The surface covered by the binder combined a hydrophobic stretch along the target's C-terminal helices with a neighbouring patch of polar and charged side chains. The target was a DUF4325 domain-containing protein from Bacteroidota, and the binder was a three-helix minibinder of 70 residues.

Target sequence: MSQVRINIVDIIGTSNAIIQKFGNQIFEVASSYLNAGSSIVLDFHSISNLTSGFCNASIGQLYTKYPSIASANIVIENIDQSSVWYEKIQDSIVLAQNPEKAVIIDNAILALFD

Starting binder: MTDLELARRIKGFVRMYEVAKAEYKKAKAAGDPARTEAASDIMDTLKGESRNLFLKGNVARIQKLTAQIN

Predicted complex (target, then binder):
């Protein structure tokens, strides 16, 4: 199976990877390739803004739904591994791999925000 | 960053969320779907950023400290 490049800016139509619906768009496209047996590259070229919400809805969801496949078959490109953006991505993966901690955090947010 | 510093940042996001929620209610009452969606996106973003901060410390302690800040 070949590797498929997903140019995030082209899929969401903006350089601002900031809202959950954009993250869900990436999740749907990436899911279809992973289900077909491809590995994927998530290419962040030309992205100007990134939020935790986007990361959770895209990369986090992929790790939640495909825990063993995602770790072996997703490559992140055009994000410096020392950057805050890379940290946001890794945080999304940690939360996806730790559903008990994610529930505790989400309950705390519910209590403080709503 | 200490749990107290994390709590102070999260409290700032809670305050900004209250402002966005007020805007959401105004936009919805005015029948303005673009303003409503924009306010909702801000609310979601503030929660999302707070998830990242909670991950960096003790969740229960940060929650308690955040509730105590005026």
């Amino acid at each position: 199976m070949s590797q498929v490049r997903i140019n995030i800016v082209d899929i969401i139509g903006t350089s601002n990877a900031i809202i959950q619906k954009f993250g869900n768009q990436i999740f749907e496209v990436a899911s279809s390739y992973l289900n077909a047996g491809s590995s994927i590259v998530l290419d962040f070229h030309s992205i100007s803004n990134l939020t935790s919400g986007f990361c959770n809805a895209s990369i986090g969801q992929l790790y939640t739904k495909y825990p063993s496949i995602a770790s072996a078959n997703i490559v992140i490109e055009n994000i410096d591994q020392s950057s805050v953006w890379y940290e946001k991505i890794q945080d999304s993966i940690v939360l996806a791999q730790n559903p008990e901690k994610a529930v505790i955090i989400d309950n705390a947010i519910l209590a403080l925000f709503d | 960053m200490t749990d107290l510093e994390l709590a102070r940042r999260i409290k700032g996001f809670v305050r900004m969320y209250e402002v966005a929620k007020a805007e959401y209610k105004k936009a919805k009452a005015a029948g303005d779907p673009a303003r409503t969606e924009a306010a909702s996106d801000i609310m979601d973003t503030l929660k999302g950023e707070s998830r990242n901060l909670f991950l960096k410390g003790n969740v229960a302690r940060i929650q308690k400290l955040t509730a105590q800040i005026n």

At the outset, the binder's second helix supplied most of the interface, meeting target Leu95, Ile105, Ile109, Leu112 and Phe113 on the hydrophobic side and Ser52, Lys88 and Asp91 on the polar side. Nothing was measured at the bench; all structures and effects on binding were computed. Each variant was built on the best design so far, the incumbent, and compared with it.

The first variant, T45D, replaced a second-helix threonine that grazed target Ile18 and Thr51. Predicted binding was essentially unchanged, and the starting design stayed. The aspartate rested against target Thr51 but made no hydrogen bond, perhaps too little to matter.

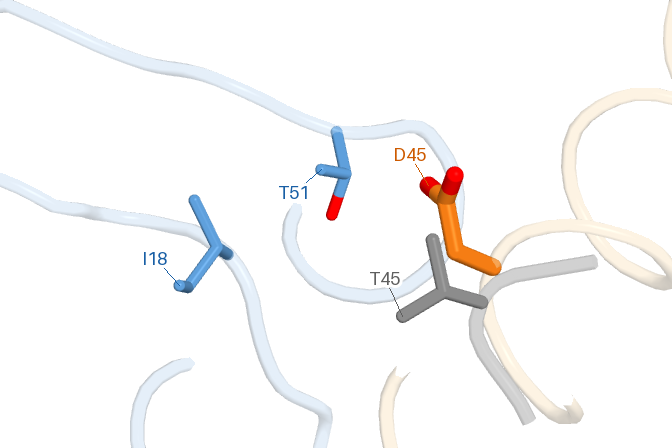
T45D near target Ile18 and Thr51, with the old side chain gray, the new one orange and target residues blue. Dashes in these pictures mark polar contacts in a single prediction; some don't hold up in repeat predictions, and the text doesn't count them.

E49I removed a second-helix glutamate that hydrogen-bonded to the backbone of target Ser52 and paired with Lys88. The predicted effect was negative. Isoleucine found no lasting partner, probably because a hydrocarbon side chain could supply neither polar interaction.

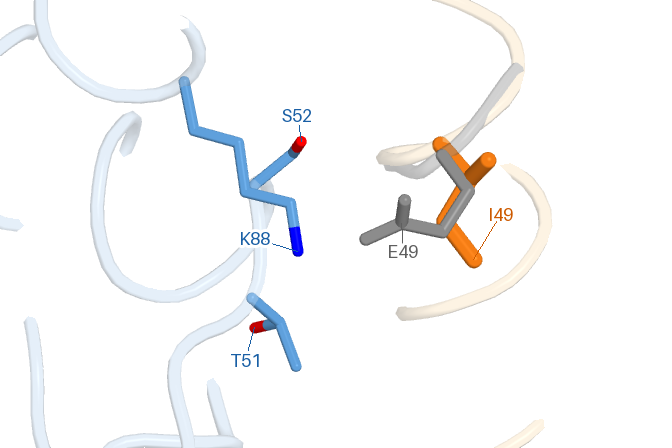
E49I beside target Thr51, Ser52 and Lys88.

On the same helix, K47R exchanged a lysine that lay against target Ile109 and Phe113 and formed a salt bridge with Asp114. The replacement was predicted to be neutral. Arginine kept the packing without the bridge, suggesting that this charge pair contributed little.

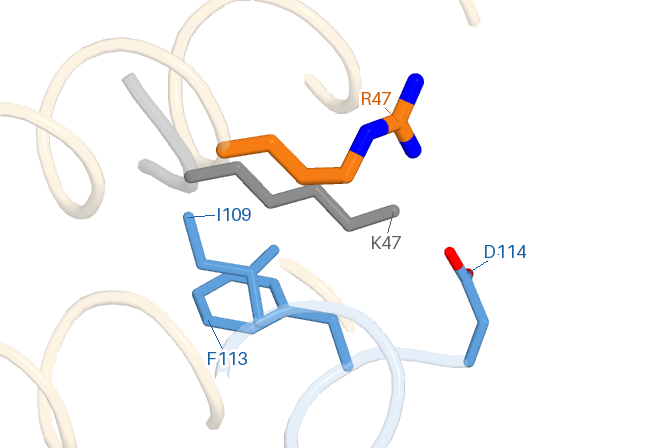
K47R with target Ile109, Phe113 and Asp114.

S50E put a glutamate where a small second-helix serine had touched target Phe113. Predicted affinity decreased. The glutamate met target Ile109 instead, while binder Phe13 lost Phe113 and binder Tyr17 lost its hydrogen bond to Asp114. A longer, charged side chain seemed to fit this hydrophobic spot poorly.

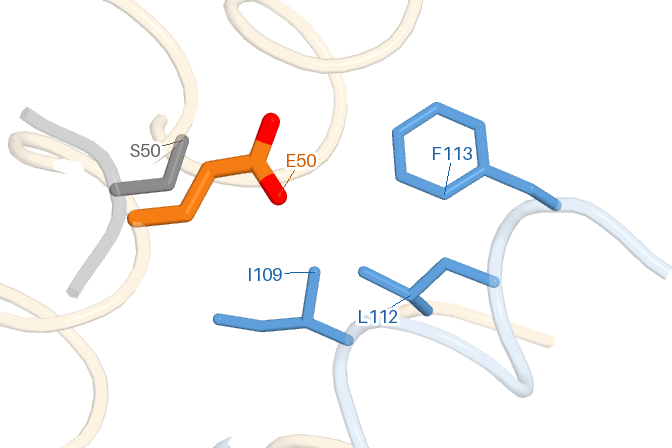
S50E among target Ile109, Leu112 and Phe113.

K56H replaced a lysine late in the second helix that formed salt bridges with target Glu87 and Asp91. Predicted binding was improved, and this variant became the incumbent. Histidine lay against target Asp91 and hydrogen-bonded to it, while binder Thr45, Glu49 and Arg51 gained contacts with target Thr51, Ser52 and Leu95, respectively. The shorter side chain may have let the helix settle more closely.

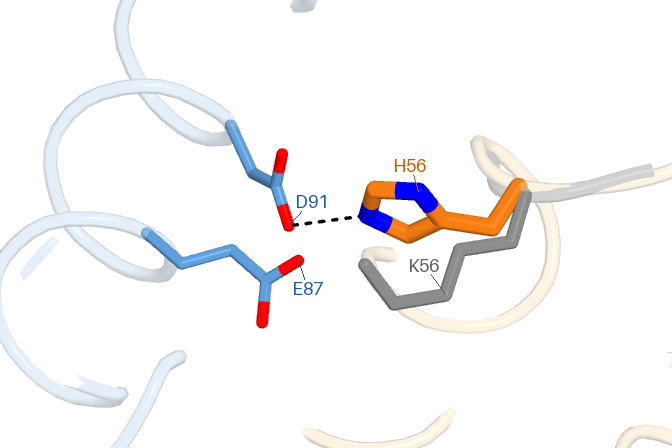
K56H opposite target Glu87 and Asp91.

A22K altered a first-helix alanine with no persistent target contact. The predicted effect was negligible. Lysine did not engage the target either, as would be expected outside the interface.

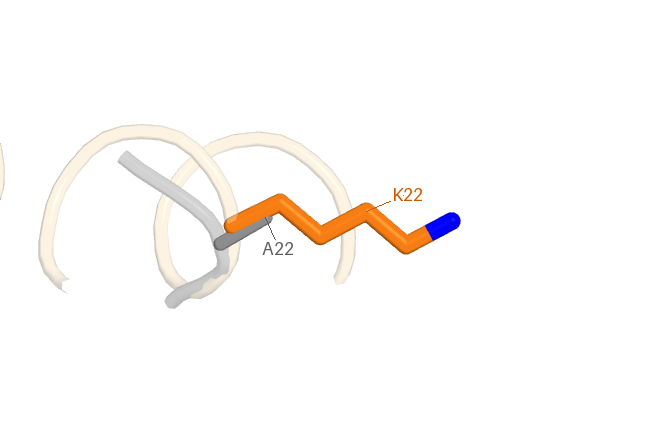
A22K, with no target residue near enough to draw.

In the third helix, Q63L replaced a glutamine resting on target Ala108 and Leu112. Predicted affinity held about level. Leucine covered the same residues, and any hydrophobic gain may have been offset as binder Phe13 and Val59 lost touch with target Phe113 and Ile105.

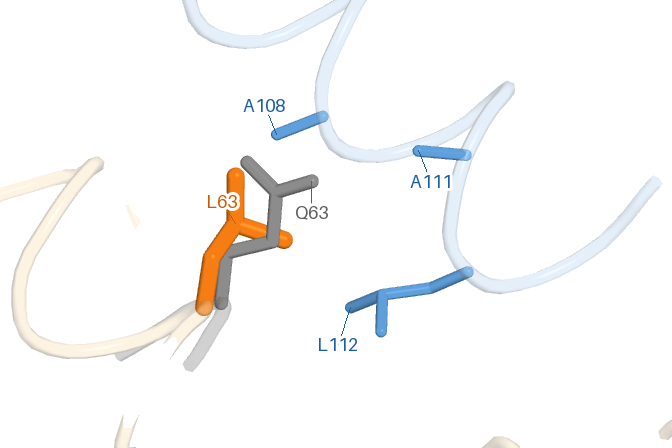
Q63L against target Ala108, Ala111 and Leu112.

Y17F took the hydroxyl from a first-helix tyrosine that contacted target Phe113 and hydrogen-bonded to Asp114. This left predicted binding about unchanged. The ring stayed on Phe113, although both the hydrogen bond and binder Lys47's salt bridge disappeared, again suggesting that target Asp114 was a dispensable partner.

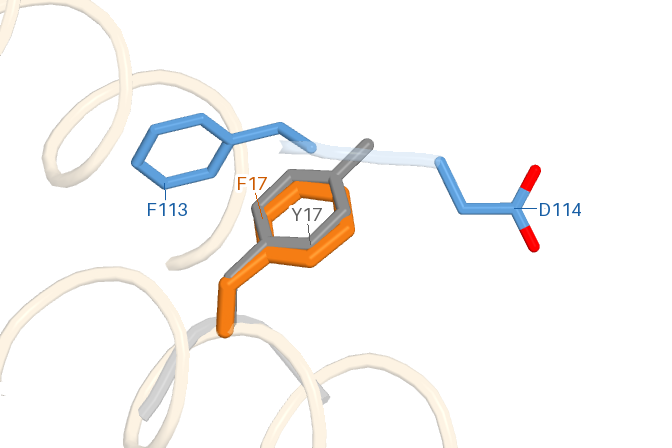
Y17F beside target Phe113 and Asp114.

F13Y+E49L changed a first-helix phenylalanine touching target Phe113, together with the glutamate that engaged target Ser52 and Lys88. The pair was predicted to be strongly deleterious. The tyrosine only brushed Phe113, and the leucine had no stable contact. Losing the glutamate probably contributed, as with E49I, but the damage could not be apportioned.

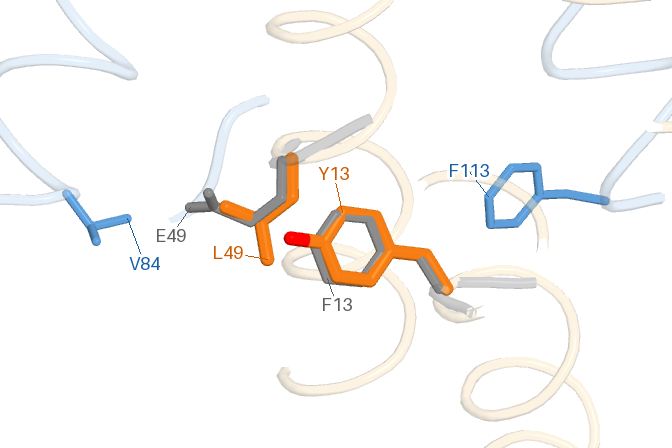
F13Y+E49L with target Val84 and Phe113, the old binder superimposed on the new pose.

T45D was then made in the K56H background, where the threonine sat against target Thr51. The predicted effect was positive, giving an incumbent with T45D+K56H. Aspartate contacted target Ile19 and Thr51, hydrogen-bonding to Thr51 and to the Ile19 backbone. These bonds had been absent in the earlier attempt, so binder His56 may have positioned the helix to allow them.

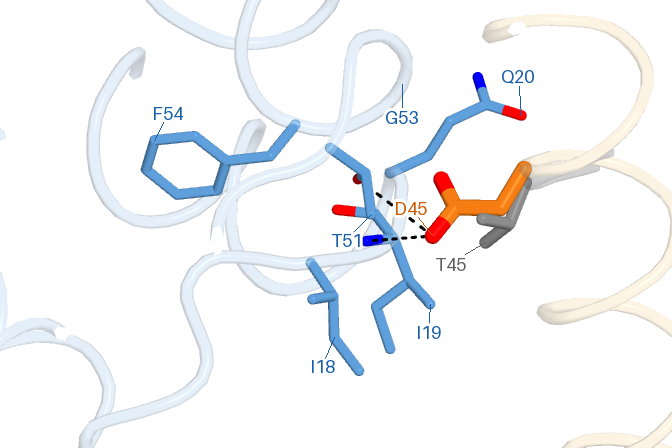
T45D amid target Ile18, Ile19, Gln20, Thr51, Gly53 and Phe54.

F54W enlarged a second-helix phenylalanine nestled among target Ile105, Ala108, Ile109 and Leu112. Predicted binding was reduced. Tryptophan kept those neighbours, but binder Arg51 and Val59 lost target Ile105, and binder Glu49 lost a hydrogen bond to Ser52. The bigger ring plausibly disturbed the surrounding fit.

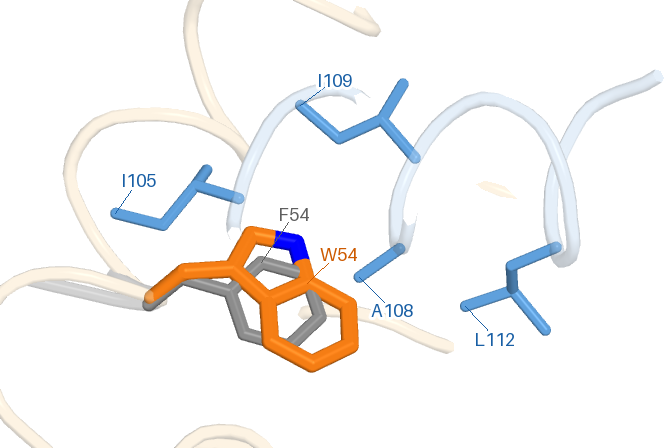
F54W among target Ile105, Ala108, Ile109 and Leu112.

G48K+R51E replaced a second-helix glycine that skimmed target Ser52, Gly53 and Asn56, and an arginine that lay across target Leu95, Ile105 and Ile109 while pairing with Asp106. The combination was expected to hurt. The lysine pressed on Ser52 and Gly53, the glutamate sat near the likewise negative Asp106, and binder Asp45 lost target Ile19. Crowding, repulsion or both could have been responsible.

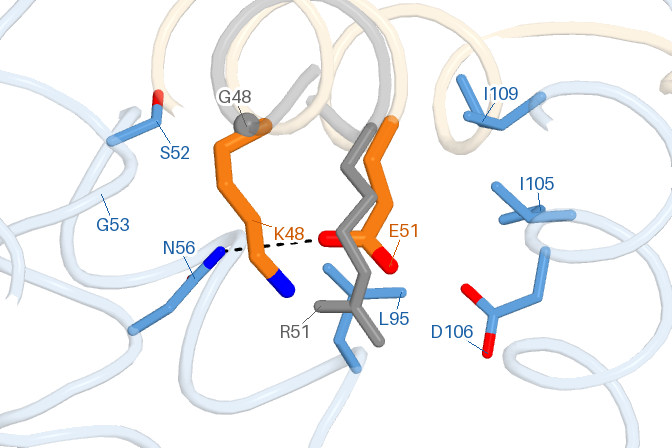
G48K+R51E with target residues including Ser52, Gly53, Ile105 and Asp106.

L55F introduced a ring where a second-helix leucine contacted target Asp91, Val94, Leu95 and Lys101. Predicted affinity decreased sharply. Phenylalanine traded Asp91 for target Ile105 and gained a backbone hydrogen bond to Lys101, but binder Asp45 and Asn52 came away from target Ile19 and Asp91. Its bulk may have shifted the helix off the polar patch.

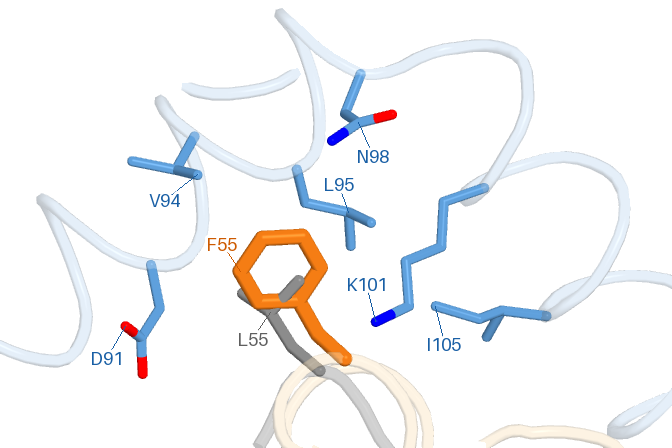
L55F surrounded by target Asp91, Val94, Leu95, Asn98, Lys101 and Ile105.

Q63Y returned to the glutamine over target Ala108 and Leu112. The replacement was predicted to be deleterious. Tyrosine retained both and added target Ala111, so the contacts did not explain the result.

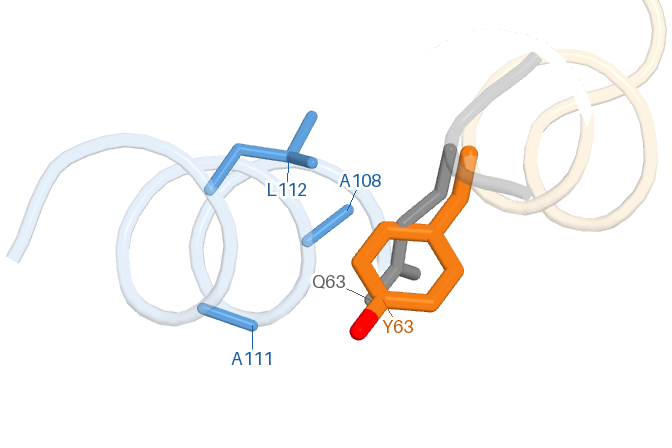
Q63Y next to target Ala108, Ala111 and Leu112.

G48E+E49Y changed both the glycine facing target Gly53 and the glutamate bonded to target Ser52 and Lys88. Together they reduced predicted binding. The new glutamate hydrogen-bonded to target Asn56 and the tyrosine lay on Thr51 and Ser52, but the Lys88 bridge and binder Asp45's hydrogen bonds were gone. The new contacts apparently did not repay these losses, and either replacement could have been at fault.

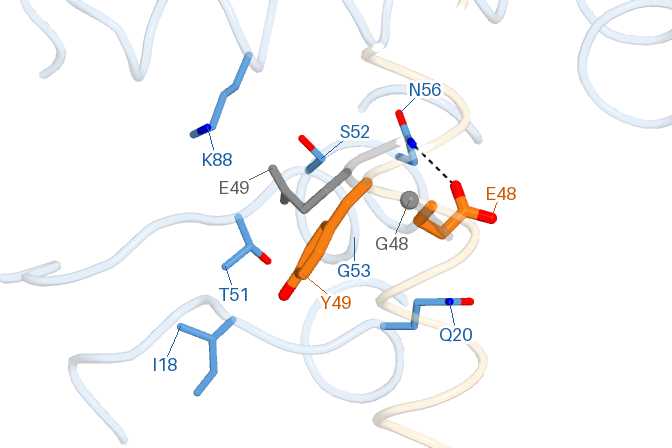
G48E+E49Y with target residues including Thr51, Ser52, Gly53, Asn56 and Lys88.

R51S shortened the arginine that spanned target Leu95, Ile105 and Ile109 and bridged to Asp106. Predicted affinity hardly moved. Serine made only glancing contact with the isoleucines, so the arginine's interactions seemed to bring little net benefit.

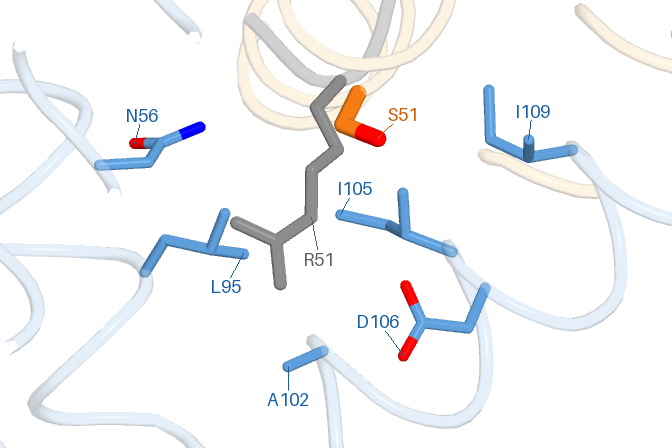
R51S facing target Leu95, Ile105, Asp106 and Ile109.

S50A+R51K replaced that same arginine along with the serine against target Phe113. Predicted affinity increased, and both replacements entered the incumbent. Alanine kept Phe113, while lysine kept target Leu95, Ile105 and the Asp106 bridge but not Ile109. Alanine favours helices and may have suited the aromatic neighbour better than a hydroxyl did, although neither replacement was tried alone.

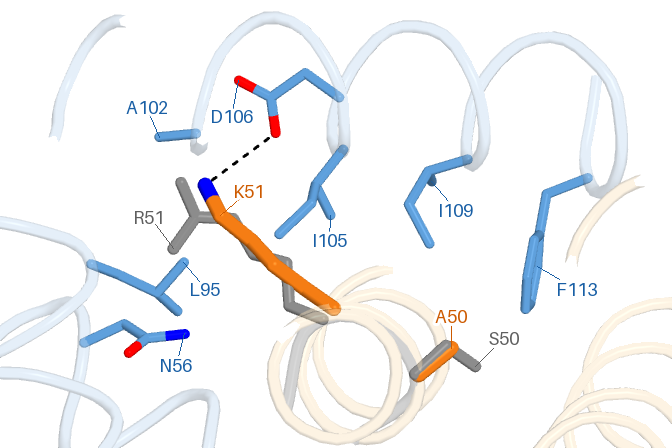
S50A+R51K with target residues including Leu95, Ile105, Asp106 and Phe113.

D45I exchanged the aspartate hydrogen-bonded to target Thr51 and the Ile19 backbone. The predicted effect was neutral, and aspartate was retained. Isoleucine leaned on target Ile18 instead, so hydrophobic contact may have compensated for the missing bonds.

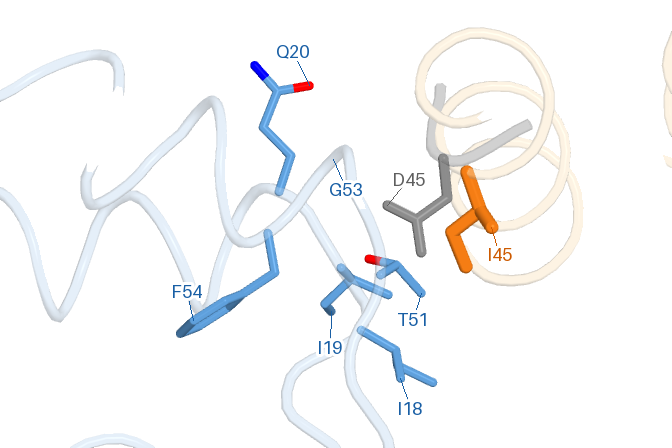
D45I near target Ile18, Ile19 and Thr51.

G48R placed an arginine at the glycine that lightly touched target Ser52 and Asn56. Predicted binding was greatly reduced. Arginine contacted target Gly53 and hydrogen-bonded to Gln20, but binder Asp41 lost target Ile19 and binder Asp45 lost its hydrogen bonds. Every replacement of this glycine had coincided with losses at Asp45, suggesting too little room for a long side chain.

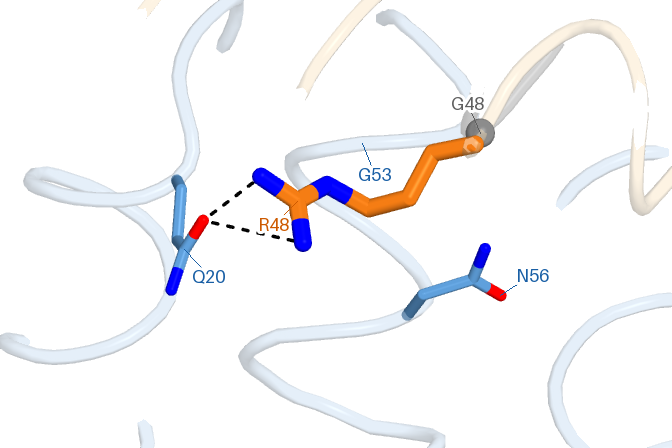
G48R beside target Gln20, Gly53 and Asn56.

The best design overall carried T45D+S50A+R51K+K56H. Its predicted binding was greatly improved over the start, and its interface was modelled with confidence.

Final binder: MTDLELARRIKGFVRMYEVAKAEYKKAKAAGDPARTEAASDIMDDLKGEAKNLFLHGNVARIQKLTAQIN

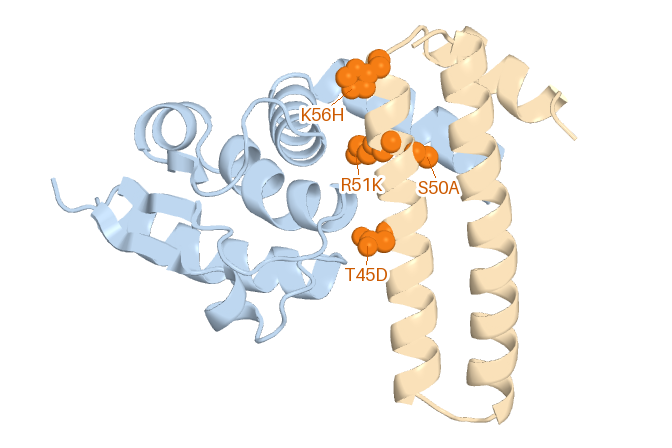
The final complex, with the target pale blue, the binder pale orange and side chains that differ from the start as orange spheres.

Taken together, the predictions favoured a binder whose second helix lay close along both parts of the site. On the hydrophobic side, they preferred binder Phe54 against target Ile105, Ala108, Ile109 and Leu112, and binder Leu55 against target Val94 and Leu95, over larger rings. Binder position 50 did best small and uncharged beside target Phe113, with alanine there and lysine at 51 the preferred pair.

On the polar side, the predictions favoured binder Glu49 for target Ser52 and Lys88, binder His56 for target Asp91, and glycine at binder position 48. Once His56 was present, binder position 45 was served about equally by a hydrogen-bonding aspartate or a hydrophobic isoleucine. Bonds to target Asp114 and the bridge to Asp106 appeared optional. The binder changes to avoid, by these predictions, were long side chains at 48, hydrophobic ones at 49, glutamate at 50 and possibly 51, and added aromatic bulk at 54, 55 or 63.